The target is acylphosphatase from Ruminococcus.

Target sequence: MLTKRKKVRKYIRFYGQVQAVGFRWRTMQAAQLYGATGWVRNEYDDSVSMEIQGTERQIDDVIAALDRGSYIVIERMEVKQLEPVEDENGFRVKYH

Starting minibinder sequence: EEEPALSVTLDEDGLLTITVNYKYVKDVKKLERAFKRLVEELREFKKENGEKSFTEEELERMYKIFKLLLRNALKKIEEEKKQ

Predicted complex (target, then binder):
């Protein structure tokens, strides 16, 4: 289908075995591959948070890629829809 | 005190939280049935104005998140058996 799908933006926070297991880098790699934009960041409570923008399929594909990480264990997810941003390029790892 | 293996909350700001605690997962099929029952309850849940609170697409995505978290819980259980 050549009809463009609506882009959405989501805040997602992942809890579990998600730091020091390649989570952020896998997220960035998948987002770049599938065309999603945004950022991912480690949090002080050992969780990982991200904002990700793209079609629902692009975002689902990124999450599926995270689920394939052999040392990643996601125990809890927090999800909220946000207003899309315009002219965002790329996906990056953020730091506090 | 016992904690549930599955927790689902939605706050007034629209933050959806789903947790599957691997330490309390005892019966996978029972847990899947519990989640399906929750989805059916949410499908019929209505706002004060009489509109449905959740679309079918939103409910399907909640199910996808649940399946992901359940798979991860089972992965963690298997890892601990090898210790």

All structures and outcomes described here are computed, not measured in the laboratory.

The starting binder is the current lead, and the first design changes its leucine 69 to tyrosine. As long as this swap is included, the binder is predicted to fall far short of the lead. Leu69, on the binder's second helix, rests against target Ile74, Glu75, Arg76 and Met77. With tyrosine, no reliable bound arrangement emerges, perhaps because the larger, hydroxyl-tipped ring fits poorly in a space suited to leucine.

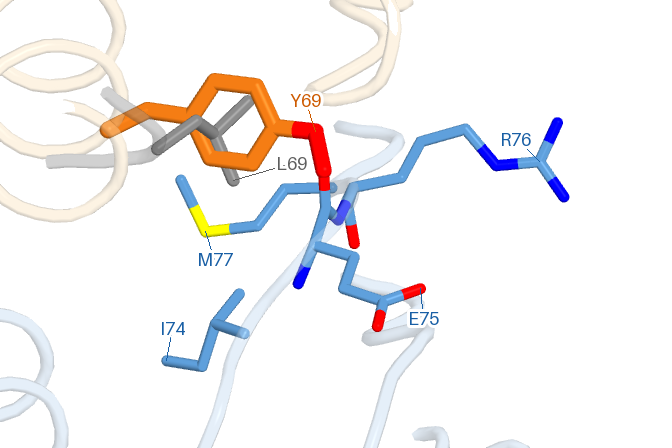
Leucine 69 to tyrosine, with the old side chain gray, the new one orange, and target Ile74, Glu75, Arg76 and Met77 blue. In every panel, a dashed line is a polar contact in that particular model; the text goes by what most predictions agree on, which may be fewer bonds.

After the swap of lysine 75 to asparagine on the same helix, predicted affinity is much lower. Lys75 hydrogen bonds to the backbone of target Gly69 and Ile72, whereas the variant cannot be placed on the target with confidence. Asparagine is probably too short to reach that loop, and it lacks the positive charge that suits backbone carbonyls.

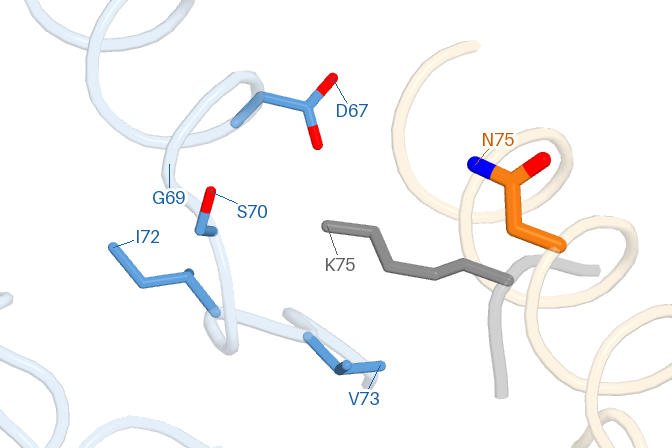
Lysine 75 to asparagine, near target Gly69, Ser70 and Ile72.

If leucine 15 were changed to alanine, binding would be expected to suffer. Leu15, on the binder's second strand, lies against target Tyr11 and Glu78; alanine touches target Lys80 instead. Binder Asp13 also loses its backbone hydrogen bond to that lysine, and binder Asp11 comes close to the similarly negative Glu78. Shrinking one side chain seems to unsettle its neighbors too.

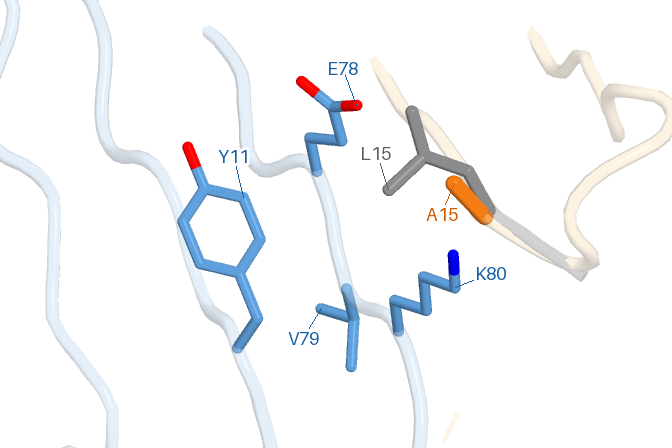
Leucine 15 to alanine, with target Tyr11, Glu78 and Lys80.

The valine 20 to arginine design, built from the unchanged lead, is predicted to be by far the weaker binder. Val20, on the second strand, shares a backbone hydrogen bond with target Glu75, and arginine leaves the binding mode uncertain. Arginine has the same backbone groups, so the likely trouble is accommodating a long, charged side chain where the strands pair.

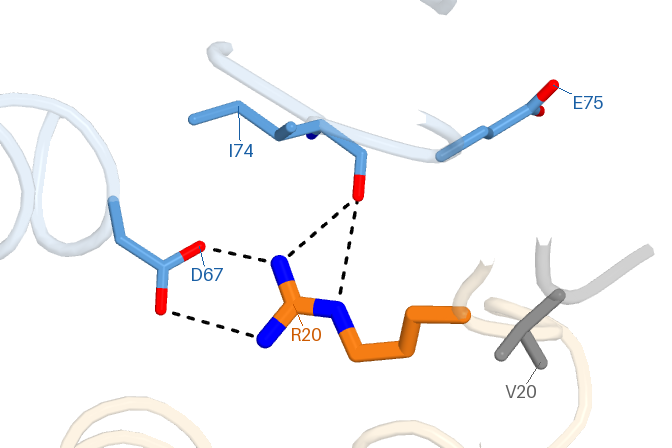
Valine 20 to arginine, beside target Asp67, Ile74 and Glu75.

For leucine 69 to alanine, the computed verdict is a large destabilization of binding. Leucine's contacts with target Ile74 through Met77 give way to a complex too uncertain to interpret. A methyl group presumably cannot fill the space, which suggests that too little bulk is a problem here, as well as too much.

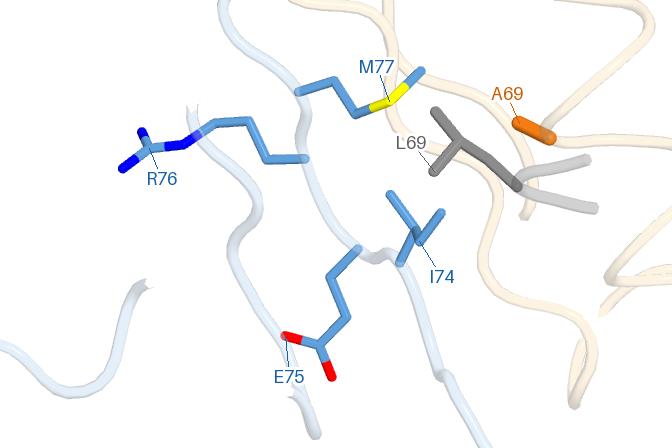
Leucine 69 to alanine, facing target Ile74 through Met77.

The likely effect of changing asparagine 72 to tyrosine is that modelled binding gets weaker. From the second helix, Asn72 hydrogen bonds to target Asp67 and the backbone of Ile74, while touching Val73 and Ile74. Tyrosine keeps that packing and adds target Ile72, but trades those hydrogen bonds for a link to the backbone of target Leu66. Binder Leu68 also loses target Ile74, and binder Lys75 its bond to Ile72. The ring appears to disrupt more than it contributes.

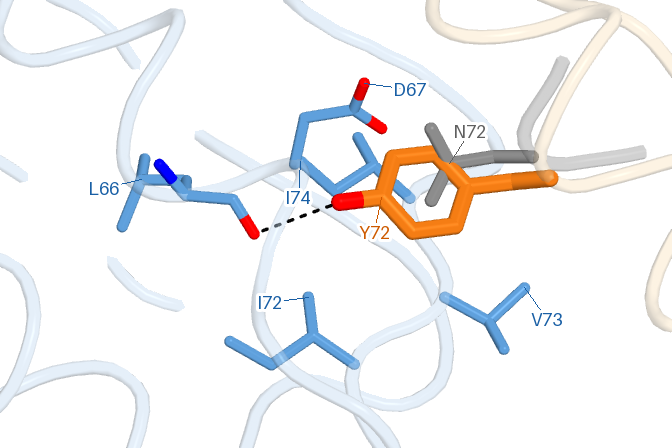
Asparagine 72 to tyrosine, among target Leu66, Asp67, Ile72, Val73 and Ile74.

As long as it carries leucine 69 to lysine, the binder is expected to trail the current lead badly. No dependable complex is found. Where leucine covers target Ile74 through Met77, lysine would have to bring a charge against partly nonpolar surface, and stripping water from that charge is probably too costly.

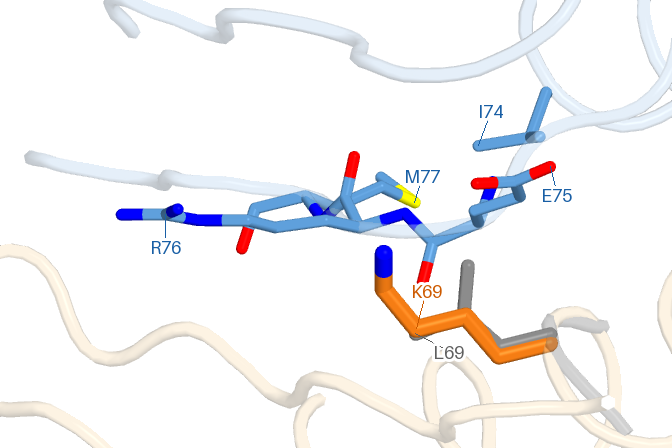
Leucine 69 to lysine, with the variant overlaid on the earlier design's pose beside target Ile74 through Met77.

After leucine 15 is changed to arginine, computed affinity is lower. Arginine still lies against target Glu78 and forms a salt bridge with it, but leucine's contact with target Tyr11 is gone. The new charge pair apparently does not repay the lost packing, a common situation when water competes for both charges.

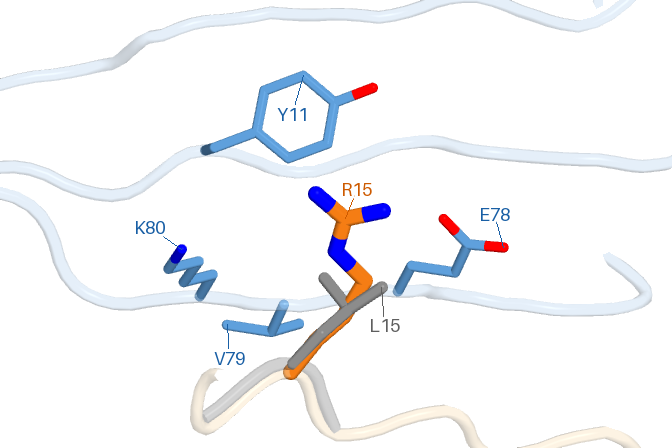
Leucine 15 to arginine, near target Tyr11 and Glu78.

If valine 20 were swapped to asparagine, the prediction is that binding would be severely compromised. Valine's backbone link to target Glu75 is again replaced by an unresolved binding mode. Asparagine is close to valine in size, so bulk alone cannot explain both results. Valine's nonpolar, beta-branched side chain may help hold the strand in shape.

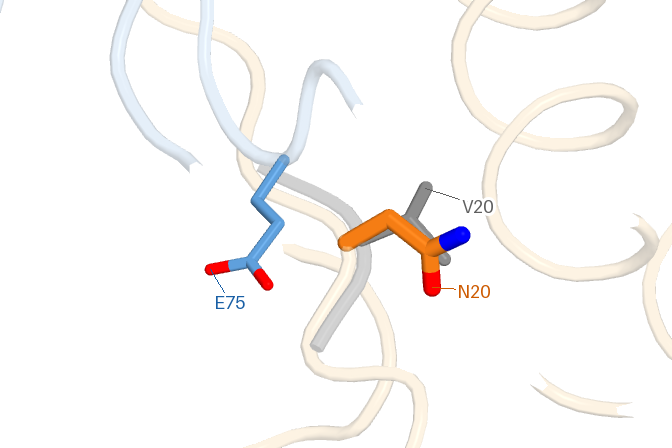
Valine 20 to asparagine, next to target Glu75.

The leucine 15 to phenylalanine design is modelled as a weaker binder than the current lead. The ring keeps target Tyr11 but touches Lys80 in place of Glu78. Being hydrophobic is apparently insufficient: unlike alanine, arginine or phenylalanine, leucine spans Tyr11 and Glu78 together.

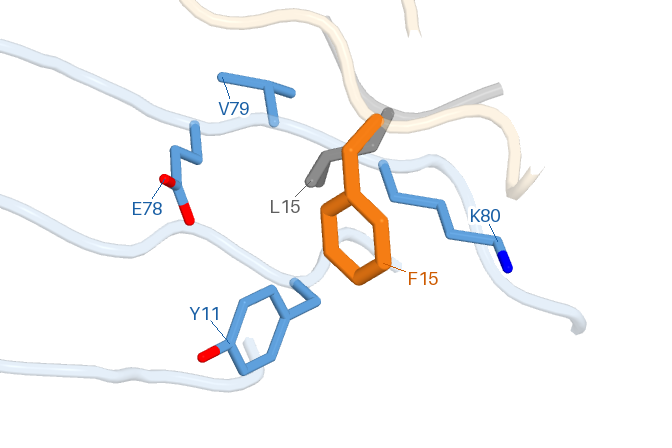
Leucine 15 to phenylalanine, with target Tyr11, Glu78 and Lys80.

For lysine 81 to alanine, the computed verdict is that binding is stabilized. This position, late in the second helix, has no lasting contact with the target before or after, so contacts do not explain the gain. Alanine's preference for helices might contribute. This design becomes the current lead, and Ala81 is carried forward.

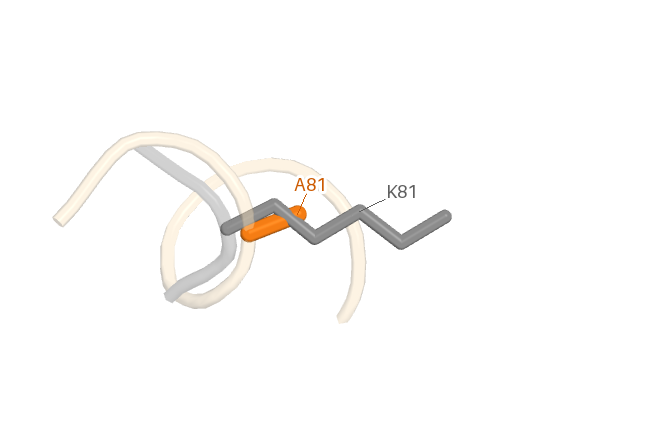
Lysine 81 to alanine, with no target residue close enough to draw.

The likely effect of leucine 16 to tryptophan is that predicted binding stays about the same. This second-strand residue keeps its backbone hydrogen bond with target Val79, and the ring now leans on that valine. Binder Leu15 gains contact with target Val79 and Lys80, while binder Arg61 exchanges packing against target Glu56 for a hydrogen bond to its backbone. Extra contacts need not mean a better design, and the swap is not kept.

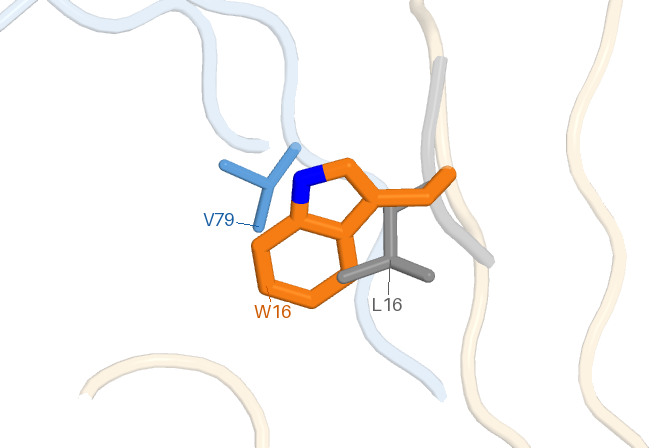
Leucine 16 to tryptophan, beside target Val79.

With leucine 69 to asparagine included, the binder is predicted to underperform the current lead by a wide margin. Leucine's fit against target Ile74 through Met77 has no trustworthy counterpart in the variant. Asparagine has a roughly similar outline but is polar, suggesting that this spot needs nonpolar character as well as suitable size.

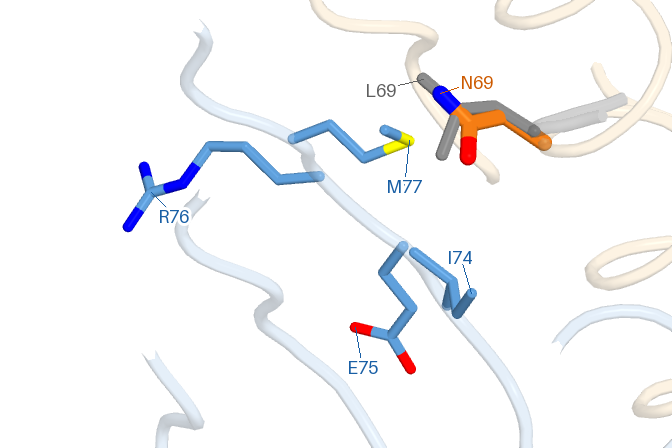
Leucine 69 to asparagine, with the variant overlaid on the earlier design's pose beside target Ile74 through Met77.

After the swap of leucine 68 to tyrosine, modelled affinity is far lower. Leu68, on the second helix, touches target Asp67 and Ile74. Tyrosine retains both, reaches target Ile63 and Met77, and hydrogen bonds to the Ile63 backbone. These contacts do not account for the loss, though crowding between the binder and target helices is one possibility.

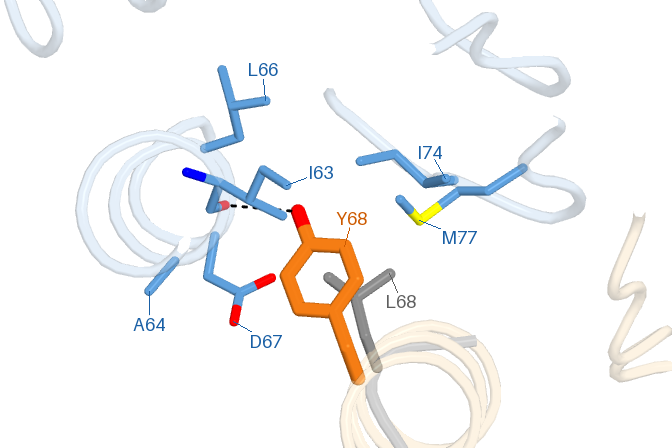
Leucine 68 to tyrosine, among target Ile63, Asp67, Ile74 and Met77.

If glutamate 51 were changed to alanine, binding would be expected to improve. Neither residue at this binder loop position consistently touches the target, so any benefit is presumably indirect, perhaps through loop shape or overall charge. The design, now carrying both Ala51 and Ala81, becomes the current lead.

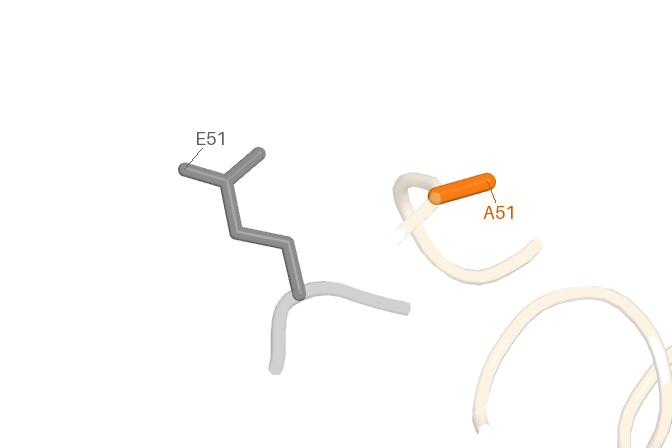
Glutamate 51 to alanine, with the old binder overlaid on the new pose and no target residue near enough to draw.

The lysine 64 to threonine design, built from this lead, is predicted to be a much weaker binder. Lys64 reaches from the second helix to form a salt bridge with target Asp60, while threonine makes no persistent contact. Losing that pair is the simplest explanation, although beta-branched threonine also tends to sit poorly in helices.

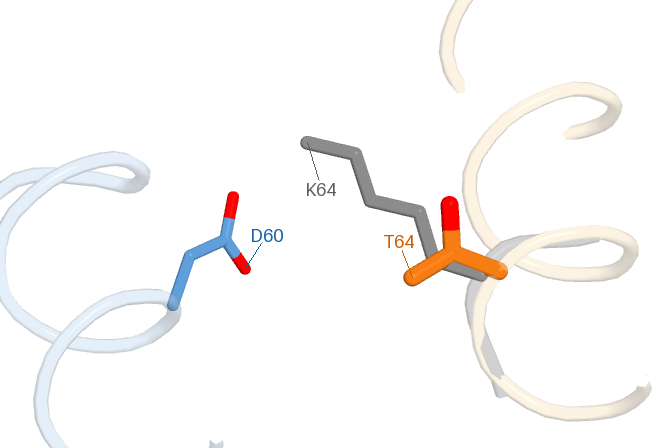
Lysine 64 to threonine, opposite target Asp60.

For arginine 61 to leucine, the computed verdict is that binding is destabilized. Arg61, on the second helix, lies against target Glu56 and forms a salt bridge with it, despite the positive target Lys10 nearby. Leucine removes that repulsion and touches target Val79, but gives up Glu56, which seems to matter more. The current lead stays.

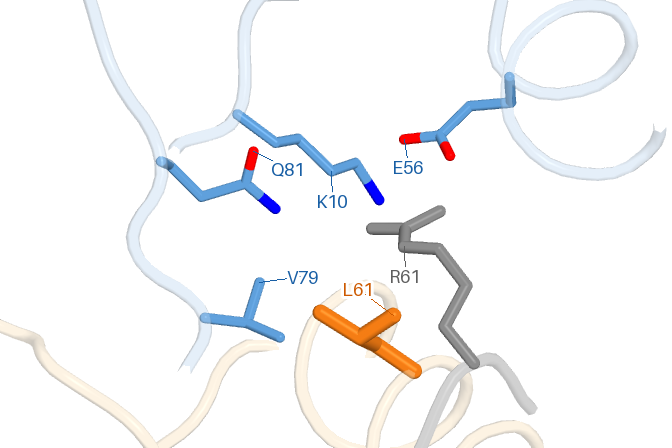
Arginine 61 to leucine, with target Lys10, Glu56 and Val79.

The best design overall combines lysine 81 to alanine with glutamate 51 to alanine. It is predicted to bind far better than the start, with a confidently modelled interface.

Final sequence: EEEPALSVTLDEDGLLTITVNYKYVKDVKKLERAFKRLVEELREFKKENGAKSFTEEELERMYKIFKLLLRNALKKIEEEAKQ

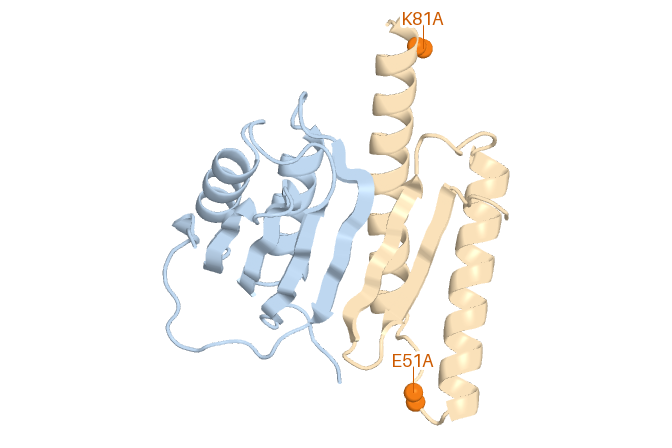
The final complex, with the target pale blue, the binder pale orange, and the side chains that differ from the start as orange spheres.

The predictions favor a binder that holds this target with a strand and a helix. Along the strand, binder Leu16, Ile18 and Val20 pair with the backbone of target Val79, Met77 and Glu75. Binder position 20 prefers valine to the polar or charged alternatives tried, position 15 prefers a leucine spanning target Tyr11 and Glu78, and position 16 tolerates tryptophan without gain.

On the helix, the predictions favor medium-sized, nonpolar leucines at binder positions 68 and 69, against target Ile74 and its neighbors. Around them belong polar groups with suitable reach: binder Arg61, Lys64 and the untested Arg71 pair with target Glu56, Asp60 and Asp67, while binder Asn72 and Lys75 hydrogen bond to the target backbone.

The swaps to avoid are tyrosine at binder positions 68, 69 or 72, small or polar residues at 69, and shorter, neutral replacements at 61, 64 or 75. The only predicted gains come from alanines away from the target, so the results favor preserving the contact residues and exploring elsewhere on the binder.